# Tuning a nanobody against an archaeal HEAT repeat protein

The target is a HEAT repeat domain-containing protein from a Thorarchaeota archaeon.

Target sequence: MVDELLREIKSEDQQVVLNAIDRLGILPDSDATSALTACLKDPRYMVRLFAAVQLGERKDPSAIPSLIESLHDSSLFVRQTAAGALENIGGPKALAAVKKAEAEGLLLDELPDGIILGPV

Starting nanobody, numbered sequentially along the chain: QVQLVESGGGLVQAGGSLRLSCAASGRNIRNFAMGWFRQAQGKEREFVATIILRNVLSYYTNSVKGRFTISRDDATNTVYLQMNSLKPEDTAIYYCAAAEDPDEYSVSRPEGYDYWGQGTQVTVSS

Predicted starting complex, target first:
Amino acid sequence: MVDELLREIKSEDQQVVLNAIDRLGILPDSDATSALTACLKDPRYMVRLFAAVQLGERKDPSAIPSLIESLHDSSLFVRQTAAGALENIGGPKALAAVKKAEAEGLLLDELPDGIILGPV
Amino acid sequence: QVQLVESGGGLVQAGGSLRLSCAASGRNIRNFAMGWFRQAQGKEREFVATIILRNVLSYYTNSVKGRFTISRDDATNTVYLQMNSLKPEDTAIYYCAAAEDPDEYSVSRPEGYDYWGQGTQVTVSS
Repeated sequence: MVDELLREIKSEDQQVVLNAIDRLGILPDSDATSALTACLKDPRYMVRLFAAVQLGERKDPSAIPSLIESLHDSSLFVRQTAAGALENIGGPKALAAVKKAEAEGLLLDELPDGIILGPV
Repeated sequence: QVQLVESGGGLVQAGGSLRLSCAASGRNIRNFAMGWFRQAQGKEREFVATIILRNVLSYYTNSVKGRFTISRDDATNTVYLQMNSLKPEDTAIYYCAAAEDPDEYSVSRPEGYDYWGQGTQVTVSS
């Protein structure tokens, strides 16, 4: 089962990848966290966004370093999702990183008027 | 291929509340961005709120923040807009919209949405 999902997250079909991410999110195996962390580097922002959601819901602290990197994602949606995931996992390192990202203006609470902020 | 039907509009006194519903059929909206827009008489259709992913990311125009809440119910394939502390300037036709492959540049703009409902009238009396 994990091996099948590892293949599916490499698919060029976004829907296949998103479905696999959902299934990885509920697996008890720690290999699922590693697979989801790899999805945080996918070039498709929807894949990165779904992976961040599932990592936060799993509450596995091993994802914290990768989620902190996602606070600087080129996508505002991914940055905000990573912040929520870090808050769900908790701990002083995760919460401090979210506070820092807020102070740097990375976590806007409203959409720009059609403008996406570039890399910070 | 997606049909959207709004309901729950009506006449309400200032300070009151309404809940709008948007029922989707044809396809599951789980992975869609779902938005609410409104159009007052003589004005352009304007962004109100959007929800990107399973109630995780939601964004609001400034004039409704803190008063309006967008949410989604996967079991009924329905999106909601809870409108509290209504003001006369909230009077408009409210439209539900759906985007299958949302673009971060355009989820606050009508051009970013592929499917639209017929609209439901909200009138707030002073």

All structures and binding effects here are computed rather than measured, so they may be mistaken.

## Round 1

Q: The binder's Arg54, in CDR2, forms a salt bridge with target Asp22. Is binding predicted to improve with p.Arg54Gly?

A: No, it stays about the same. Glycine makes no steady contact, while binder Arg30 picks up target Phe50. The bridge seems dispensable, but the starting nanobody remains the working design.

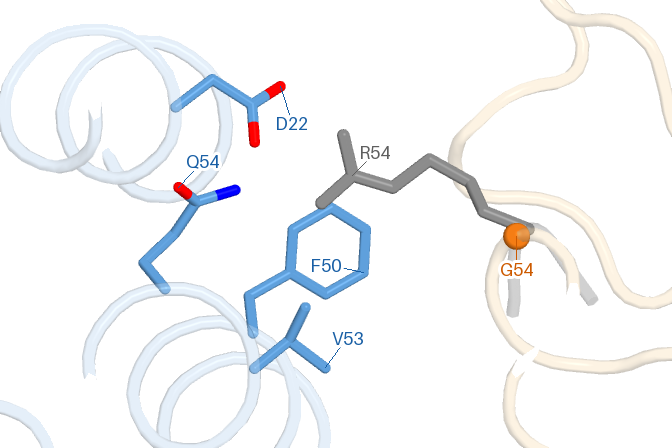
p.Arg54Gly near Asp22 and Phe50, with the old side chain gray, the new orange and target residues blue. These views use one predicted model apiece and draw its polar contacts as dashes; only those that persist from model to model count as bonds in the text.

## Round 2

Q: Binder Leu57 in CDR2 rests against target Phe77 and Gln80. In CDR3, Pro102's backbone hydrogen-bonds to target Tyr45, and Glu104 hydrogen-bonds to and packs against target Ser75 and Phe77. With p.Leu57Val, p.Pro102Asn and p.Glu104Leu, would predicted binding strengthen?

A: No, it would weaken sharply. No reliable binding arrangement emerges, and the three substitutions cannot be judged separately.

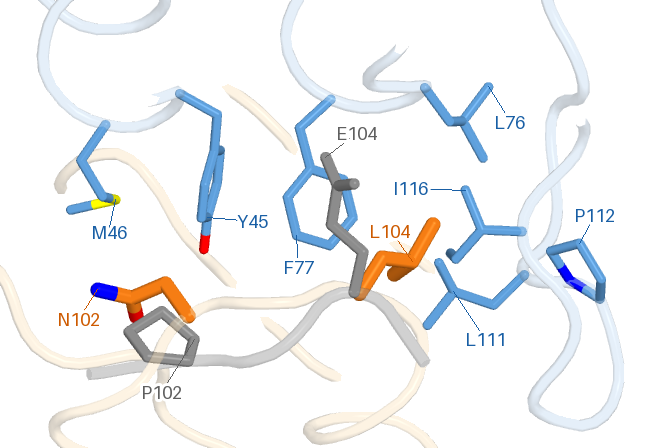
p.Glu104Leu and p.Pro102Asn, overlaid on the earlier pose near target Tyr45 and Phe77.

## Round 3

Q: Binder Glu104 bonds to target Ser75 and the backbone of Phe77. With p.Glu104Val alone, does the modelled grip change?

A: Yes, it loosens greatly, and the complex is again uncertain. Valine is short and its side chain cannot hydrogen-bond, so this site probably needs glutamate's reach or polarity.

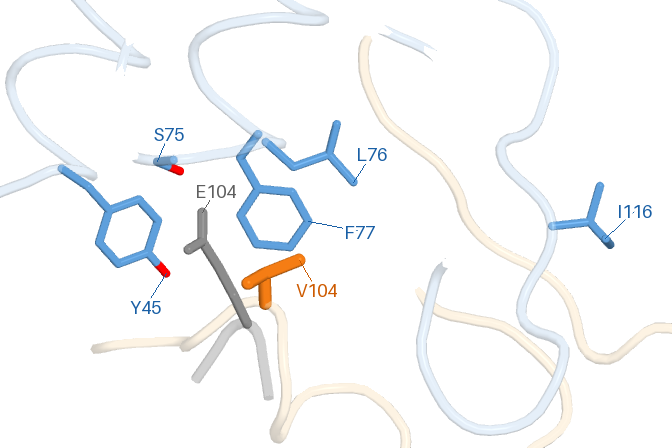
p.Glu104Val beside target Ser75 and Phe77.

## Round 4

Q: Binder Tyr105, in CDR3, only grazes target Gly114. Should we expect p.Tyr105Phe to bind worse than the working design?

A: No, about the same. Phenylalanine finds no steady partner, and binder Arg30 settles against target Asp22. The hydroxyl apparently adds little, and the working design stands.

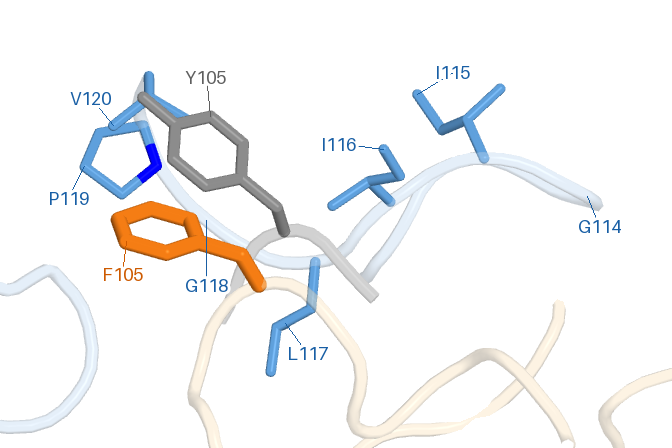
p.Tyr105Phe near target residues Gly114 to Val120.

## Round 5

Q: Binder Asn31 (CDR1) hydrogen-bonds to target Gln15 and touches Phe50. Binder Leu53 (CDR2) meets target Leu49, Phe50 and Val53, and binder Val107 (CDR3) meets Phe77 and Leu111. Are p.Asn31Phe, p.Leu53Pro and p.Val107Leu together a predicted improvement?

A: Yes, and all three carry forward. Phe31 spreads over target Gln15, Leu18, Asn19 and Phe50, Pro53 sits on Met46 and Phe50, and Leu107 keeps Phe77. Binder Arg54 also gains target Phe50 and Val53. Broader burial of these helices may explain the gain, though no single substitution can claim it.

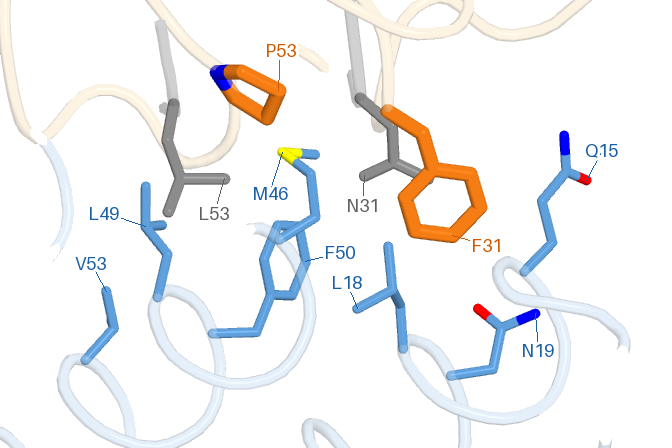
p.Asn31Phe and p.Leu53Pro around target Leu18, Met46 and Phe50.

## Round 6

Q: Binder Ile52, in CDR2, leans on target Phe77. Does the binder do better in the prediction with p.Ile52Arg?

A: No, far worse, with no dependable placement on the target. A long, charged side chain probably fits poorly into this hydrophobic contact.

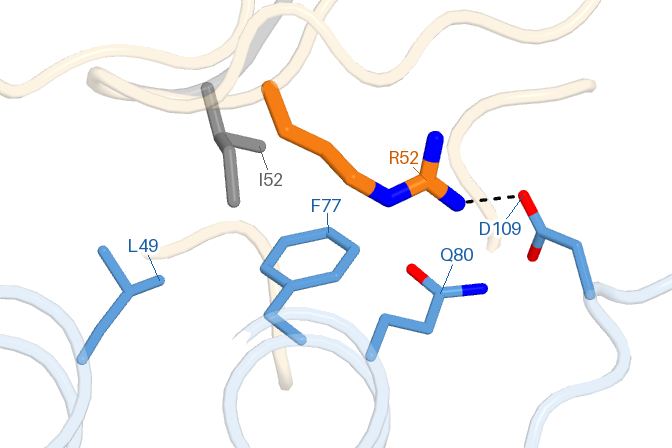
p.Ile52Arg near target Leu49 and Phe77.

## Round 7

Q: Binder Leu107 also touches target Phe77. If the binder carried p.Leu107Arg, would computed binding get stronger?

A: No, it would weaken. Arginine reaches target Phe77 and Leu111 and forms a salt bridge with Asp109, but the binder shifts and its Tyr59 loses Leu111. The charge pair may not repay that disturbance.

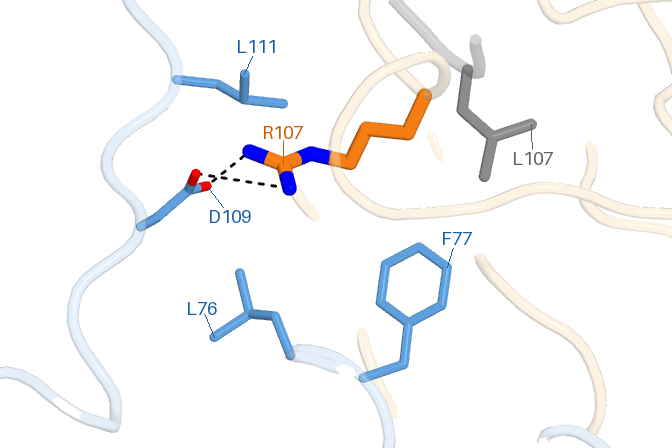
p.Leu107Arg with target Phe77, Asp109 and Leu111.

## Round 8

Q: Binder Phe31 covers target Gln15, Leu18, Asn19 and Phe50, while binder Ile52 touches Phe77 and Pro53 touches Met46 and Phe50. Do p.Phe31Tyr, p.Ile52Val and p.Pro53Val alter the predicted hold?

A: Not really, so none is kept. Tyr31 gives up target Gln15 and Asn19 but hydrogen-bonds to Asp22, and Val52 retains Phe77. The binder's new Val53 meets target Leu49, Phe50 and Val53, while binder Arg54 and Val56 lose their packing there. Gains and losses plausibly cancel.

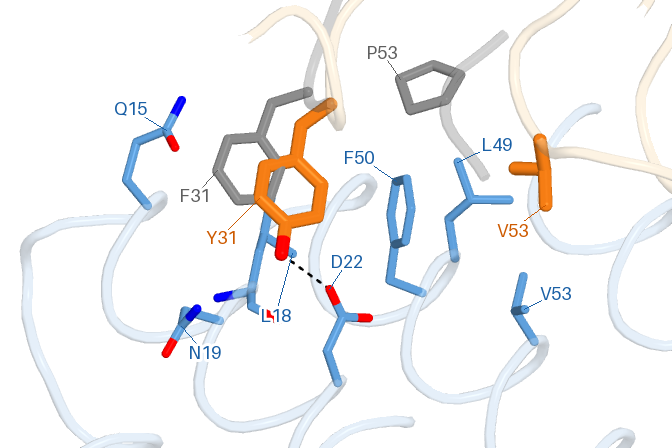
p.Phe31Tyr and p.Pro53Val near target Asp22, Leu49 and Phe50.

## Round 9

Q: Binder Ile52 still sits against target Phe77. Is p.Ile52Leu expected to bind worse than the working design?

A: No, it should bind better, and it is adopted. Leucine keeps Phe77, but the pose shifts toward the target's C-terminal stretch. Binder Phe47 meets target Ile115, Leu57 meets Leu117, and Ser58 pairs backbones with Gly118. Binder Glu104 lets go of target Ser75, and Tyr59 of Asp109. Leucine's different branching probably allows this new seating.

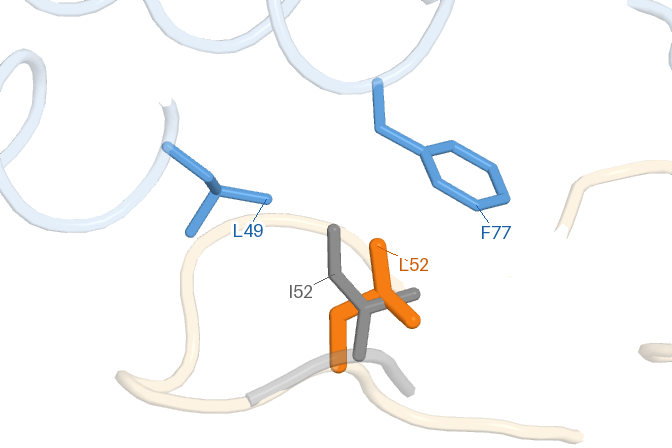
p.Ile52Leu beside target Leu49 and Phe77.

## Round 10

Q: Binder Asn55, in CDR2, just brushes target Val120. Is p.Asn55Tyr a computed improvement?

A: No, it is a step backward. Tyrosine lands on target Val53, and binder Glu104 gains Tyr45 and recovers Ser75. However, binder Leu57 loses target Leu117 and Tyr105 loses Pro112, suggesting that those strand contacts are worth more.

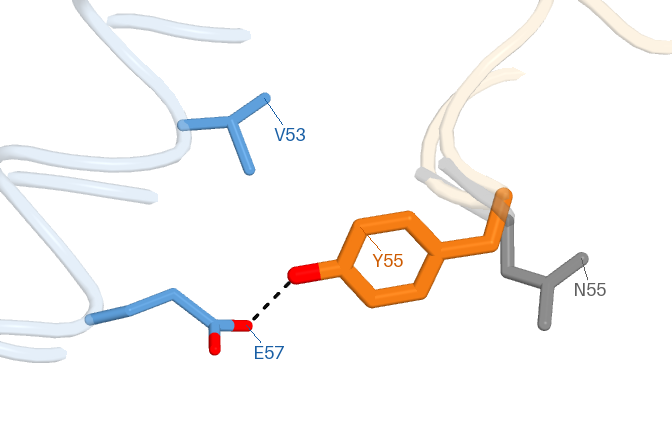
p.Asn55Tyr near target Val53 and Glu57.

## Round 11

Q: Binder Arg54 now forms salt bridges with target Asp22 and Glu57 and lies against Phe50 and Val53. Binder Ser58 (CDR2) bonds to the backbones of target Gly118 and Pro119, and Pro102's backbone bonds to Tyr45. Does modelled binding improve with p.Arg54Gly, p.Ser58Ala and p.Pro102Val?

A: Yes, and this becomes the working design. Gly54 hardly touches the target, while Ala58 and Val102 keep the backbone bonds to Gly118 and Tyr45. Binder Tyr60 gains target Pro119, Asn62 pairs backbones with Gly114, and Asp101 hydrogen-bonds to Tyr45, though Tyr59 loses Ile116. Longer backbone pairing may be the benefit, but the credit belongs to the set.

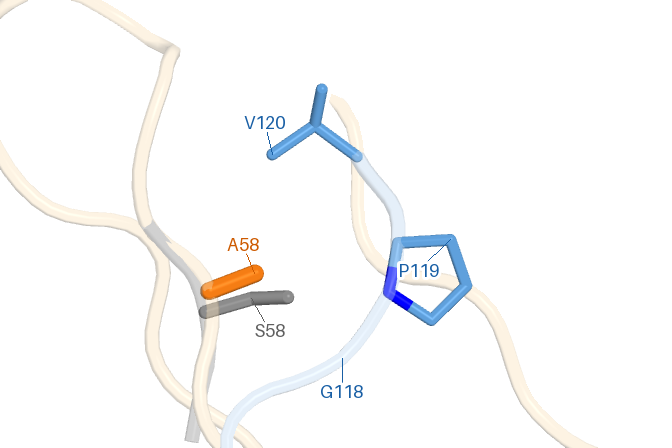
p.Ser58Ala alongside target Gly118, Pro119 and Val120.

## Round 12

Q: Binder Val56 (CDR2) touches target Val53. In CDR3, Asp101 hydrogen-bonds to target Tyr45 and Glu104 rests on Leu111. Would p.Val56Ala, p.Asp101Leu and p.Glu104Gln strengthen predicted binding?

A: No, they would weaken it. Ala56 and Leu101 make only glancing contacts, and Gln104 moves to target Leu76. Lost packing and the missing hydrogen bond could both contribute.

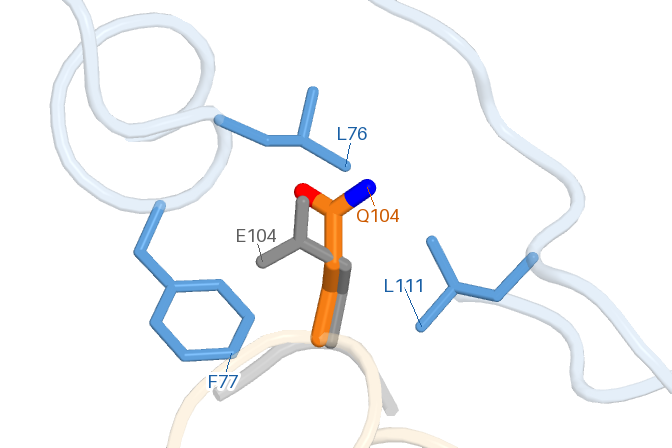
p.Glu104Gln near target Leu76, Phe77 and Leu111.

## Round 13

Q: Binder Pro53 sits on target Met46 and Phe50, Gly54 skims Phe50 and Val53, and Val102's backbone bonds to Tyr45. Does reverting them with p.Pro53Leu, p.Gly54Arg and p.Val102Pro change the computed grip?

A: Yes, it slackens. Leu53 returns to target Leu49, Phe50 and Val53, Arg54 finds no steady partner, and Pro102 keeps Tyr45 while adding Met46. Among other rearrangements, binder Asn62 and Asp101 lose their bonds to target Gly114 and Tyr45, a plausible source of the decline.

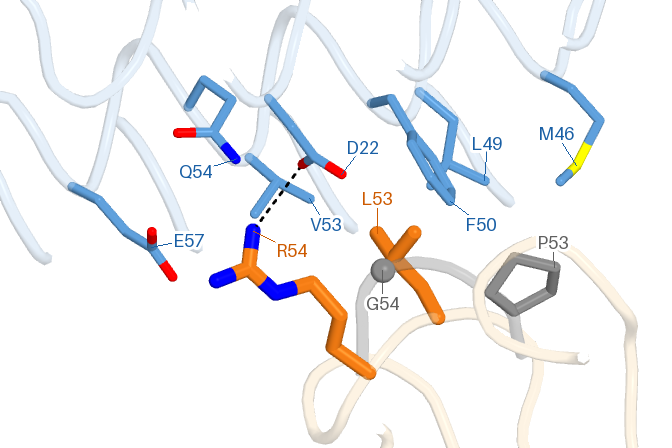
p.Pro53Leu and p.Gly54Arg near target Asp22, Phe50 and Val53.

## Round 14

Q: Binder Val56 nestles against target Val53. Should p.Val56Ser be expected to bind worse than the working design?

A: Yes, worse. Like alanine, serine only brushes target Leu49, Val53, Thr81 and Val120. This largely hydrophobic spot seems to need valine's nonpolar bulk.

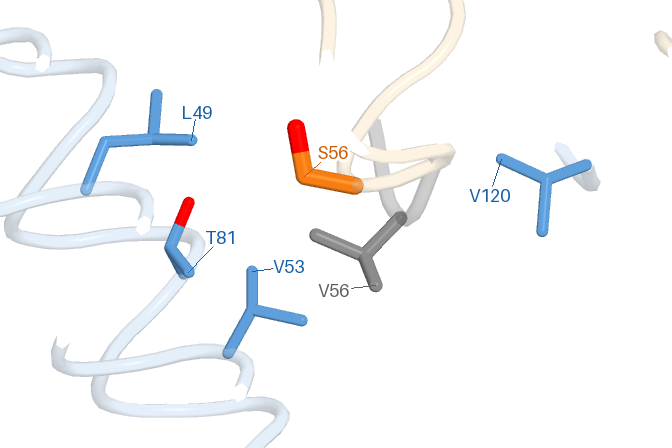
p.Val56Ser among target Leu49, Val53, Thr81 and Val120.

## Round 15

Q: Binder Arg30 (CDR1) forms a salt bridge with target Asp22, Pro53 contacts Met46 and Phe50, and Val102 bonds to Tyr45. Are p.Arg30Trp, p.Pro53Tyr and p.Val102Trp a predicted improvement?

A: No, they are a large step backward. Yet Trp30 covers target Leu18, Asn19, Asp22 and Phe50, Tyr53 hydrogen-bonds to Asp22 and Gln54, and Trp102 spans Tyr45, Met46, Leu49 and Phe77. The salt bridge disappears, as do the bonds from binder Asn62 and Asp101. Crowding is possible, but the contacts do not explain so large a drop.

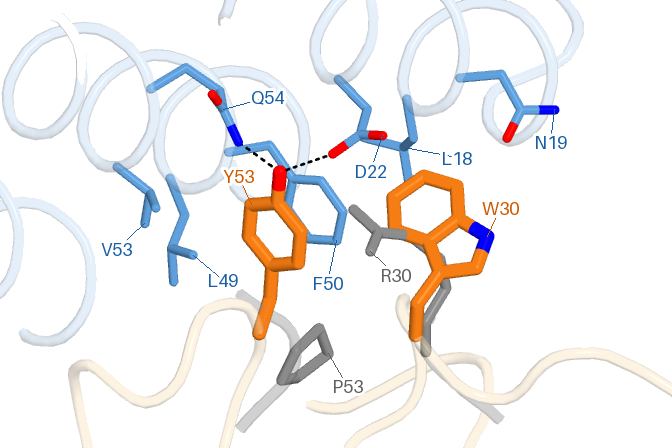
p.Pro53Tyr and p.Arg30Trp near target Asp22, Phe50 and Gln54.

## Round 16

Q: Binder Leu107 lies against target Phe77. Is binding predicted to be better with p.Leu107Ile?

A: No, about the same, so leucine stays. Isoleucine touches target Phe77 and Leu111 only lightly, suggesting that snug packing is not essential here.

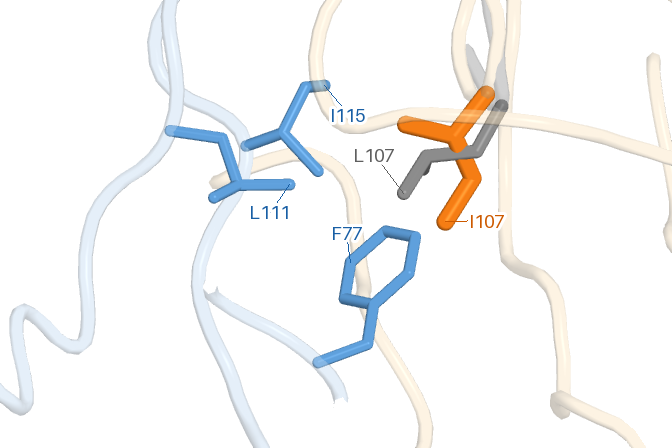
p.Leu107Ile near target Phe77, Leu111 and Ile115.

## What the target wants

The best design comes from round 11 and is predicted to bind far better than the start, with a confidently modelled interface. It carries p.Asn31Phe, p.Ile52Leu, p.Leu53Pro, p.Arg54Gly, p.Ser58Ala, p.Pro102Val and p.Val107Leu.

Final sequence: QVQLVESGGGLVQAGGSLRLSCAASGRNIRFFAMGWFRQAQGKEREFVATILPGNVLAYYTNSVKGRFTISRDDATNTVYLQMNSLKPEDTAIYYCAAAEDVDEYSLSRPEGYDYWGQGTQVTVSS

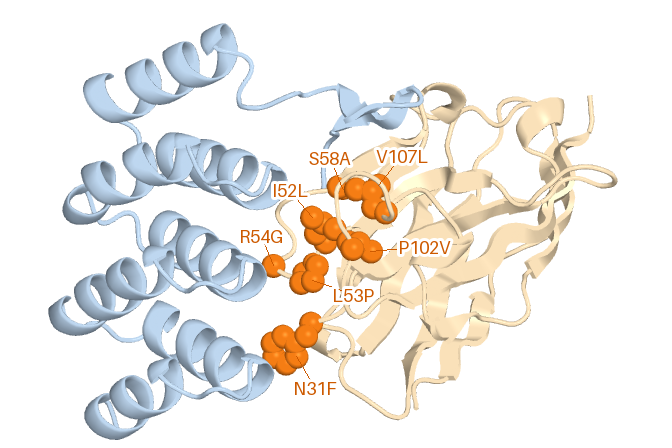
The final complex, with the target pale blue, the binder pale orange and side chains that differ from the start as orange spheres.

On the target's helices, the predictions favor well-fitted hydrophobic side chains. The binder's Leu52, Leu57, Tyr59 and Leu107 gather around target Phe77, with leucine preferred at 52. An aromatic at binder position 31 and a compact residue at 53 cover target Phe50, while binder Val56 meets target Val53.

They also favor backbone pairing along the target's C-terminal stretch, where binder Ala58, Tyr60 and Asn62 bond to Gly118, Ile116 and Gly114. The best design keeps polar links from binder Asp101 and the Val102 backbone to target Tyr45, and from Arg30 to Asp22. Glutamate remains the choice at binder position 104.

The predictions argue against arginine at binder positions 52 and 107, serine at 56, tyrosine at 55, valine at 104, and large aromatics at 30, 53 and 102 together. Extra contacts tend not to help when they cost the binder its hold on the target's C-terminal stretch.